# Designing a minibinder for a Rhodovibrio PadR family transcriptional regulator

Target sequence: MAGLSVNEIIDLSVLLVAREETPRVGELPARLGALSGHWFTPTTELVQGRLYDLHETGFVALDTRGLPDRWRVSITEAGAAHARDLSAKAAPGPCAAAMLWHGLRLSLHDMRPANACARAFLEMAEANADLPAMAPQAWELTRERMAAE

Starting 90-residue binder: SDISLDTLHELHKIALKFAKETGLADKKPAIGATETKTITIPESNPSDDKPMGFSMPLYGGVEARLEFEPAPDGKTKVTITVEKVTPAEN

A model of the two together, with the target as the first chain:
Amino acid sequence: MAGLSVNEIIDLSVLLVAREETPRVGELPARLGALSGHWFTPTTELVQGRLYDLHETGFVALDTRGLPDRWRVSITEAGAAHARDLSAKAAPGPCAAAMLWHGLRLSLHDMRPANACARAFLEMAEANADLPAMAPQAWELTRERMAAE
Amino acid sequence: SDISLDTLHELHKIALKFAKETGLADKKPAIGATETKTITIPESNPSDDKPMGFSMPLYGGVEARLEFEPAPDGKTKVTITVEKVTPAEN
């Protein structure tokens, strides 16, 4: 039954974006939406709550010059370790949204061996006939990534 | 106030059905157009001082913000607000 919750997916996504891009706080909701192929874009309030928890726990650092939405976010060493811990958790359970999100994460930021995760994702996606209709852009991107391998 | 990805998937299905029922998918709605529906969510999210919210795509190139508030009888009031309308697809 173990898998990442919505908050844990947001946390992992913030950590990965912070590691790669040192984004401004105000850019995070749109950037996280892009990671999901625009299937899921958390609101500014939700992202800010997760961001401040990550900062309080020492997983990100904030460069607090200027207005809060312009602050730069960077990953700390502890944050990188936490991102690896989140990535190492069992794959999300067998639901279309969880598998779509997991597949997009692998396609865009490859945190695990692609072949094993890709095969599990394809098997679960084939069992859920609604997935292509619900998120066609994300589904097509995932299929293209899987075919290229 | 955390939910599983299974619950998130069910919320997306509800939003899509809601958009068909209200005609949002068939028309070019104005940004800010709002619709409300009361539903039951298996995982409760009632007691936070701010409802959970996120945006998702609906039919017709519409992106909408979903916000959730407690409602009577243990139900949840879902408010869908159109945030973005992309030119027609297909």

All structures and outcomes here are model predictions, untested by experiment.

## His12 to Asp and Ser44 to Asp

Binder His12, in the first helix, hydrogen-bonds to target Trp39 and rests against Met134; loop residue Ser44 has no steady contact. With both changed to Asp, is the mutant predicted to be better than, worse than or tied with the parent, the best design so far?

Much worse, so the parent stays. The mutant cannot be placed reliably on the target. A short, charged Asp12 probably suits these greasy neighbors poorly, though Asp44 may contribute.

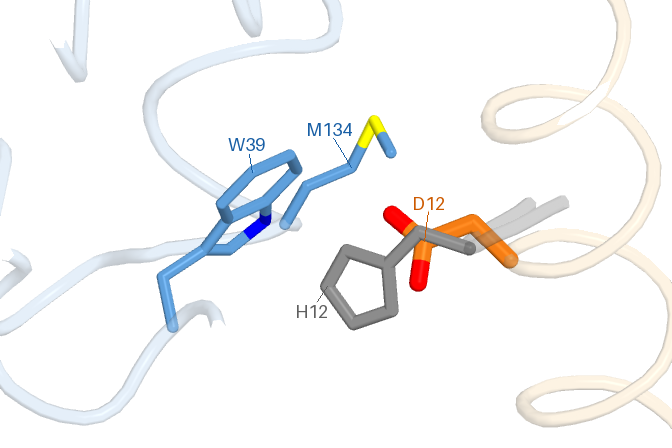
His12 to Asp, overlaid on the parent's pose, with the old side chain gray, the new one orange and target Trp39 and Met134 blue. The close-ups each come from a single predicted structure, whose polar contacts are dashed; some don't hold up in repeat predictions, and the text doesn't count them.

## Leu8 to Glu and Phe54 to Gln

The binder's helical Leu8 touches target Val6, Trp39 and Phe40, and Phe54, in its second strand, also meets Phe40. True or false: these polar substitutions are predicted to favor binding?

False; they strongly disfavor it, and no dependable pose emerges. Polar groups are costly to bury, a likely problem on this hydrophobic patch.

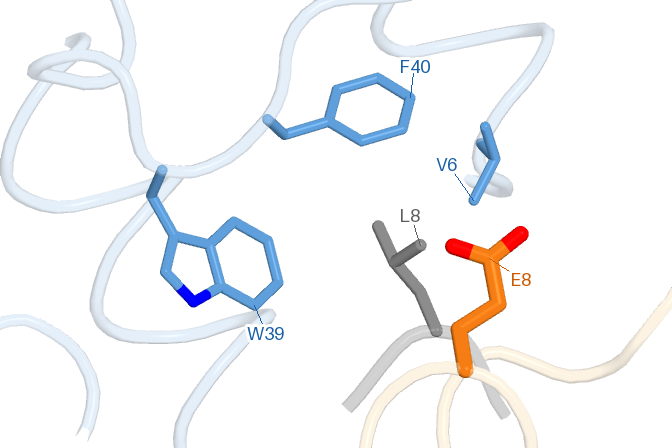
Leu8 to Glu, overlaid on the parent's pose beside target Val6, Trp39 and Phe40.

## Asp6 to Asn and Lys50 to Arg

Binder Asp6, in the helix, grazes target Cys95, while loop residue Lys50 brushes target Glu45. Do these substitutions weaken or strengthen the predicted association?

They weaken it, leaving the binder's placement uncertain. Such faint original contacts do not explain the loss.

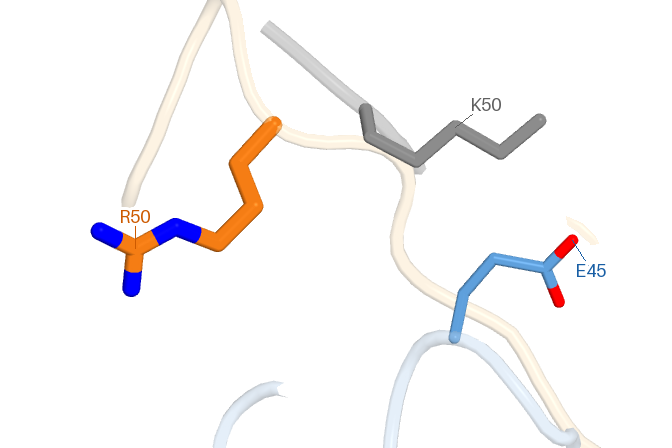
Lys50 to Arg, overlaid on the parent's pose near target Glu45.

## His9 to Tyr and Gly53 to Glu

The binder's helical His9 lies against target Ala96 and Met134, and strand residue Gly53 hydrogen-bonds through its backbone to target Thr43. Is predicted binding impaired by Tyr9 and Glu53?

Yes, and the pose becomes unreliable. Both substitutions add bulk, so either might crowd the interface.

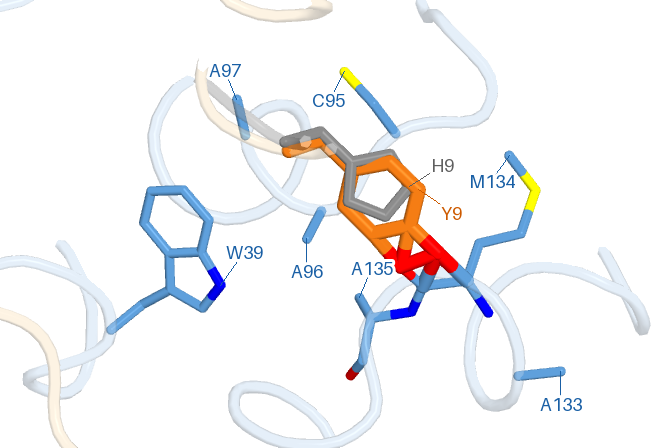
His9 to Tyr, with target residues including Cys95, Ala96 and Met134.

## Pro51 to Arg and Pro57 to Asn

Binder Pro51, in a loop, has no lasting contact; strand residue Pro57 leans on target His38 and Trp39. Is the mutant with Arg51 and Asn57 expected to be better, worse or tied?

Much better, and it becomes the parent. Asn57 forms backbone hydrogen bonds with His38 and Trp39, while Arg51 only skims target Thr43 and Glu45. Binder Ser1 and Leu5 also gain backbone bonds, to target Asn7 and Leu4 respectively. Proline lacks a backbone NH, so replacing Pro57 plausibly extends the strand pairing, although neither substitution is tested alone.

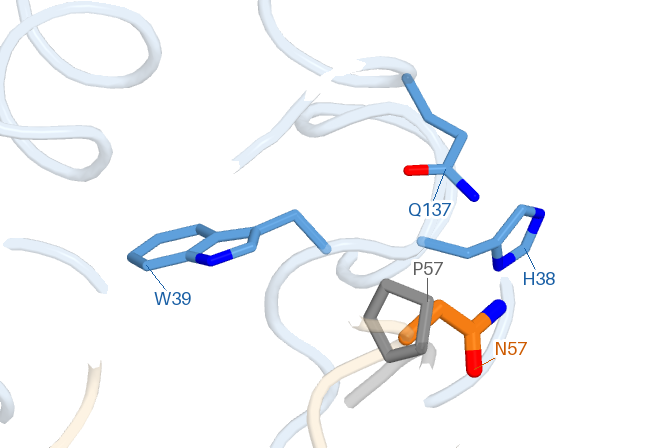
Pro57 to Asn, with target His38, Trp39 and Gln137.

## Ser4 to Thr and Leu5 to Ala

Binder Ser4, just before the helix, lightly touches target Leu4, Ser5 and Val6. Binder Leu5 contacts those three plus target Ile9, Pro92 and Ala97. True or false: Thr4 with Ala5 is predicted to favor binding?

False; the pair strongly disfavors it and is dropped. Thr4 touches as lightly as before. Ala5 keeps the backbone bond but rests against only Leu4 and Pro92, and binder Ser1 loses its bond to target Asn7. The blame cannot be assigned to either substitution from this mutant.

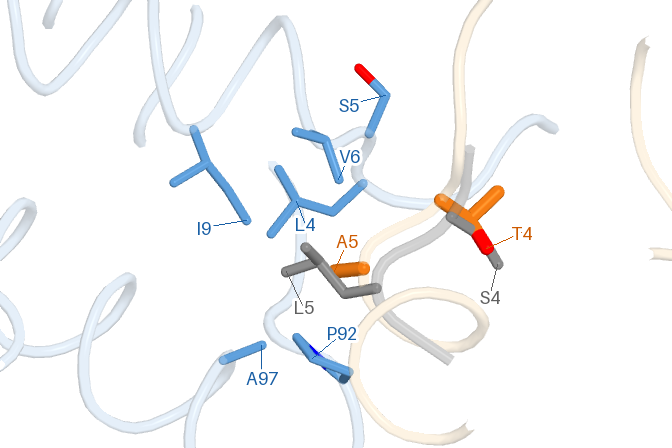
Leu5 to Ala and Ser4 to Thr, with target residues including Leu4, Val6, Ile9 and Pro92.

## Ser4 to Ala and Lys13 to Asp

Binder Ser4 skirts target residues 4 to 6, and helical Lys13 lies against target Met134. Do Ala4 and Asp13 weaken or strengthen the modelled association?

They weaken it greatly, with no trustworthy pose. Asp lacks lysine's long hydrocarbon stem for covering methionine. Alternatively, Ser4 may cap the binder's helix, a role that alanine cannot fill.

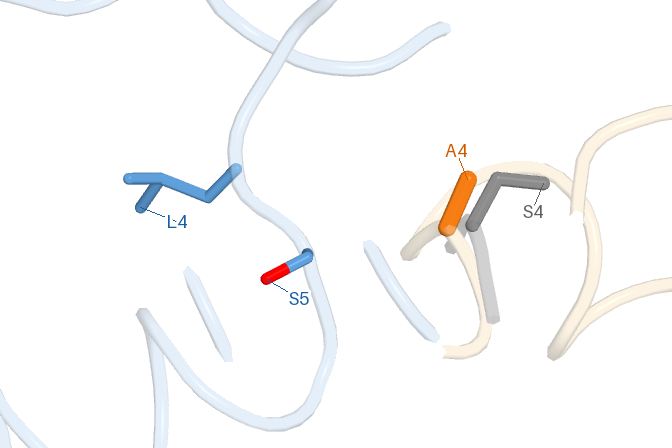
Ser4 to Ala, with target Leu4 and Ser5.

## Phe54 to Tyr and Met56 to Phe

On the binder's strand, Phe54 meets target Phe40 and Met56 meets target Trp39. Is predicted binding impaired by Tyr54 and Phe56?

Yes, severely, and the binder finds no convincing position. An added hydroxyl and a rigid ring in place of flexible methionine may fit poorly against these aromatics.

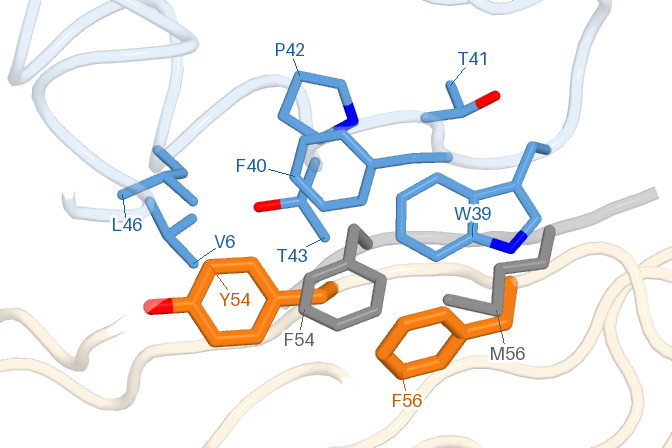
Phe54 to Tyr and Met56 to Phe, with target residues including Trp39 and Phe40.

## Phe54 to Leu and Ser55 to Met

Binder Phe54 contacts target Phe40, and Ser55 pairs its backbone with target Thr41. Is the mutant with Leu54 and Met55 predicted to be better, worse or tied?

Worse. Leu54 touches Phe40 and target Pro42, and Met55 keeps the pairing while leaning on Thr41. Binder Asn57 trades its backbone bond with target His38 for a side-chain one. The added contacts may not make up for the lost ring or altered pairing.

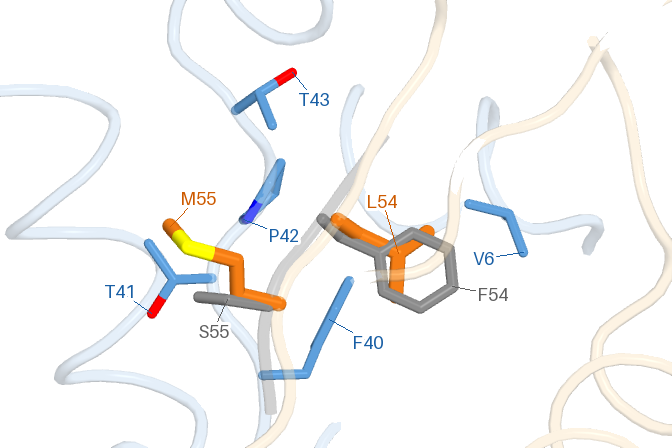
Phe54 to Leu and Ser55 to Met, with target residues including Phe40, Thr41 and Pro42.

## Leu8 to Met and Phe54 to Leu

Binder Leu8 sits against target Val6, Trp39 and Phe40, sharing the last with Phe54. True or false: Met8 with Leu54 is expected to favor binding?

False; it is strongly disfavored, and the pose is unresolved. Both replacements are hydrophobic, suggesting that this patch also needs the right shape.

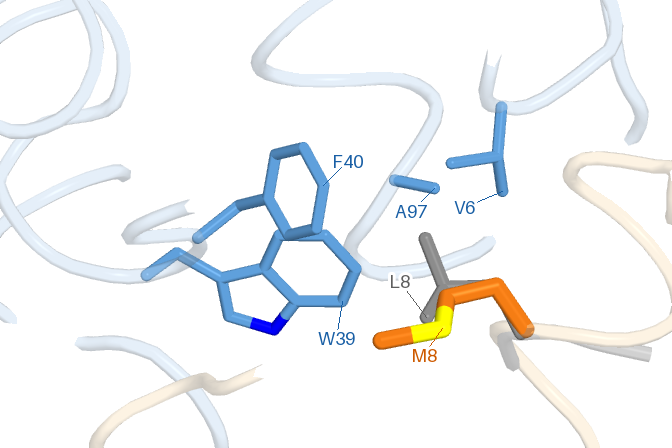
Leu8 to Met, with target Val6, Trp39, Phe40 and Ala97.

## Ser1 to Leu and Phe54 to Tyr

The backbone of the binder's terminal Ser1 bonds to target Asn7, and Phe54 rests on target Phe40. Do Leu1 and Tyr54 weaken or strengthen the predicted association?

They weaken it considerably. Tyr54 reaches target Val6 and Leu46 as well as Phe40, but Leu1 loses the bond. Binder Leu5 also loses its backbone bond to target Leu4 and its contact with Ser5 and Val6. A loosened N-terminal grip may outweigh the gains.

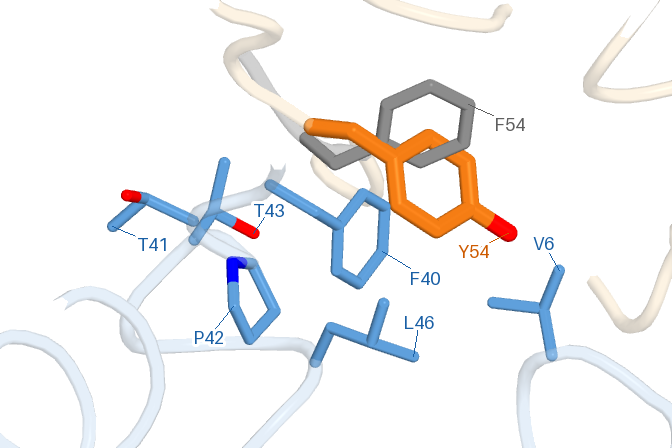
Phe54 to Tyr, with target residues including Val6, Phe40 and Leu46.

## Asp2 to Ser and His9 to Phe

Binder Asp2, in the opening loop, hydrogen-bonds to target Ser5, Asn7 and the Val6 backbone; His9 now touches target Cys95. Is computed binding impaired by Ser2 and Phe9?

Yes, heavily, with no reliable placement. Serine probably cannot reproduce the carboxylate's bonding network, and Phe9, like Tyr9 earlier, may be too bulky.

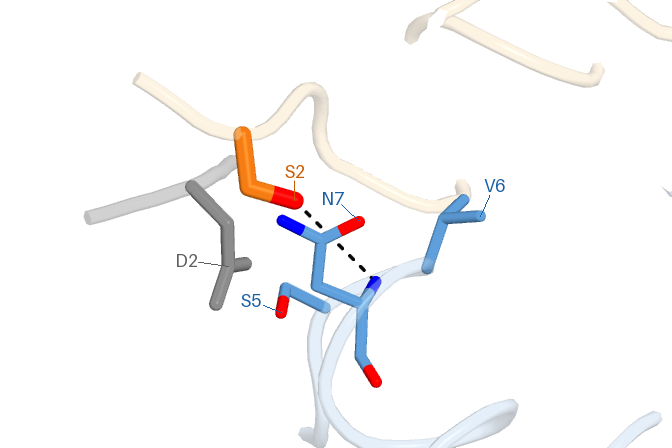
Asp2 to Ser, with target Ser5, Val6 and Asn7.

## Leu5 to Ala and Gly53 to Ala

Binder Leu5 reaches target Leu4, Ser5, Val6, Ile9, Pro92 and Ala97, while Gly53 makes backbone bonds to target Thr43. Is the double alanine mutant predicted to be better, worse or tied?

Better, and it becomes the parent. Ala53 keeps those bonds and adds contact with Thr43; its methyl may also steady the strand. Ala5 again keeps its backbone bond and touches only Leu4 and Pro92. Leucine is therefore dispensable here, which hints that Thr4 hurt the earlier Ala5 mutant, that Ala53 compensates, or both.

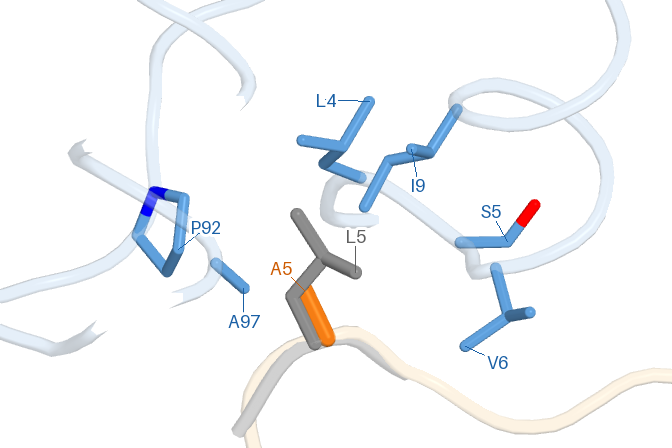
Leu5 to Ala, with target residues including Leu4, Ile9, Pro92 and Ala97.

## Ala53 to Phe and Leu58 to Met

On the binder's strand, Ala53 bonds to and touches target Thr43, while Leu58 grazes target Met134 and Pro136. True or false: Phe53 with Met58 is predicted to favor binding?

False; the pair strongly disfavors it. Phe53 still touches Thr43 but loses a hydrogen bond, and Met58 remains peripheral. Binder Ser1 loses its bond to target Asn7, and Met52 leaves target Val6. Together with the Glu53 mutant, this suggests that position 53 prefers something small.

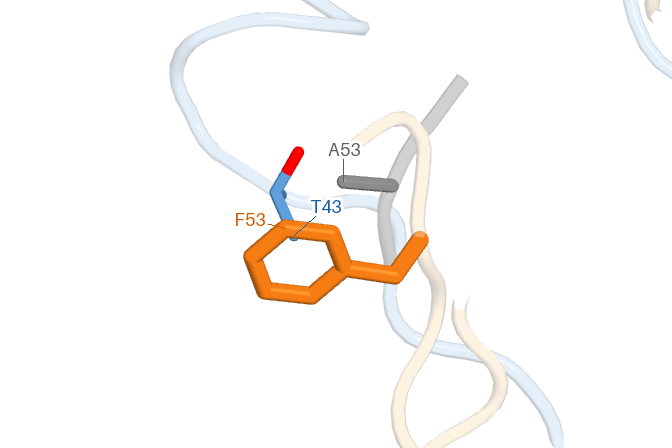
Ala53 to Phe, with target Thr43.

## Ala5 to Val and Leu8 to Ile

Binder Ala5 touches target Leu4 and Pro92; Leu8 covers target Val6, Trp39 and Phe40. Do Val5 and Ile8 weaken or strengthen the expected association?

They weaken it sharply, leaving no credible pose. Both branch close to the backbone, which may strain the helix or spoil its fit.

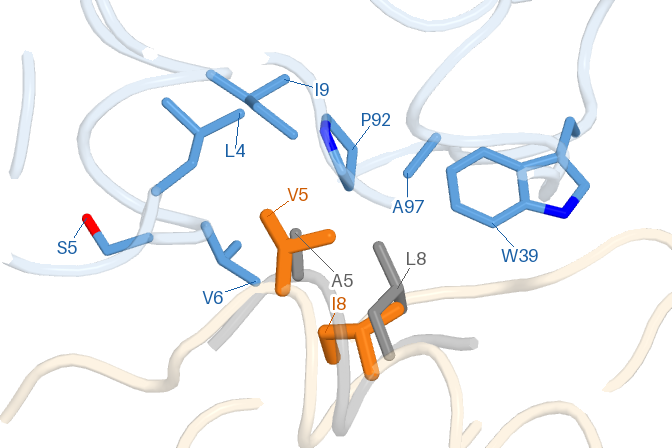
Ala5 to Val and Leu8 to Ile, with target residues including Leu4, Val6, Trp39 and Pro92.

## Asp2 to Leu and His12 to Tyr

Binder Asp2 hydrogen-bonds along target residues 5 to 7, and His12 to target Trp39 and the Met134 backbone. Is predicted binding impaired by Leu2 and Tyr12?

Yes, greatly, and the placement is doubtful. Leucine's side chain cannot hydrogen-bond, and tyrosine is probably too long to copy histidine's bridge.

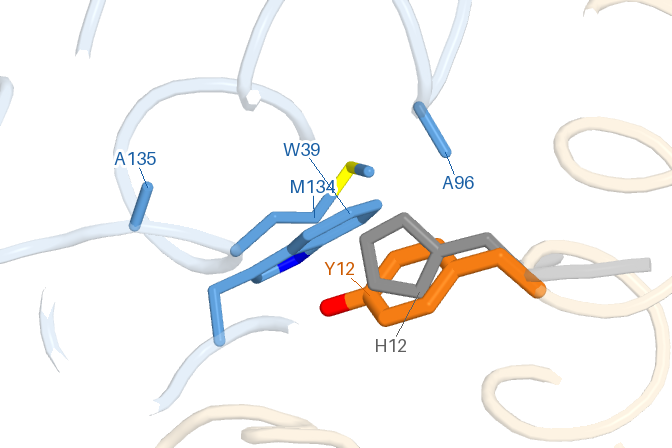
His12 to Tyr, with target Trp39, Ala96, Met134 and Ala135.

## Ala5 to Leu and Met56 to Ile

Binder Ala5 bonds to the backbone of target Leu4 and touches Pro92, while Met56 lies against target Trp39. Is the mutant with Leu5 and Ile56 predicted to be better, worse or tied?

Much worse. Leu5 regains target Ile9 and Ala97 but loses the backbone bond, and Ile56 only brushes Trp39 and Phe40. Binder His12 loses its bonds to target Trp39 and Met134. Since Leu5 served in earlier parents, Ile56 is the likelier cause.

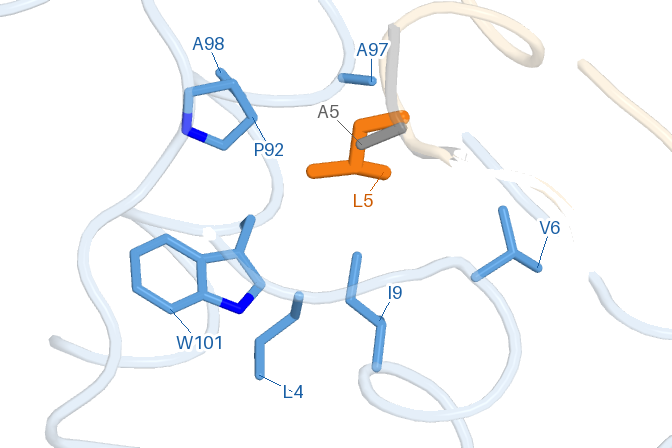
Ala5 to Leu, with target residues including Leu4, Ile9, Pro92 and Ala97.

## What the predictions favor

The best design carries Leu5 to Ala, Pro51 to Arg, Gly53 to Ala and Pro57 to Asn. It has a confidently modelled interface and is predicted to bind far better than the start.

Final sequence: SDISADTLHELHKIALKFAKETGLADKKPAIGATETKTITIPESNPSDDKRMAFSMNLYGGVEARLEFEPAPDGKTKVTITVEKVTPAEN

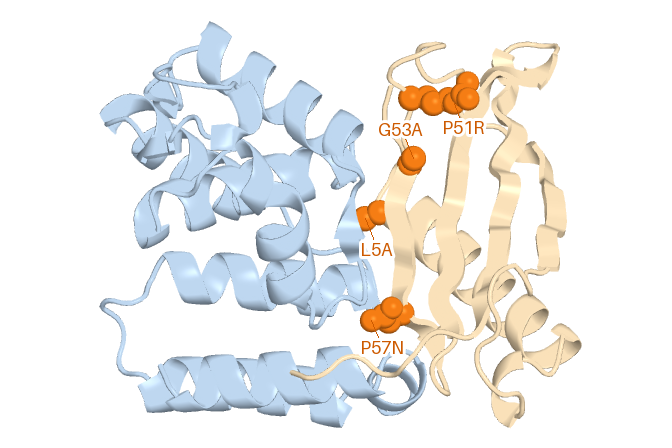
The final complex, with the target pale blue, the binder pale orange and the substituted side chains as orange spheres.

Because substitutions come in pairs, individual preferences are inferences. The predictions favor a binder strand that pairs with the target between His38 and Thr43, with small Ala53 and an available backbone NH at position 57. Binder Leu8, Phe54 and Met56 supply hydrophobic shapes for the patch formed by target Val6, Trp39 and Phe40.

Binder His12 bridges target Trp39 and Met134, while His9, Lys13 and Leu16 help cover that methionine. At the binder's N-terminus, Asp2 supplies hydrogen-bond acceptors for target residues 5 to 7, Ile3 pairs with target Val6, and alanine suffices at position 5.

The predictions argue against polar groups on the hydrophobic patch, larger rings at binder positions 9 and 12, and bulk at 53. Even conservative swaps at 8, 54 and 56 appear only in poorer mutants, and extra contacts seem not to repay lost hydrogen bonds.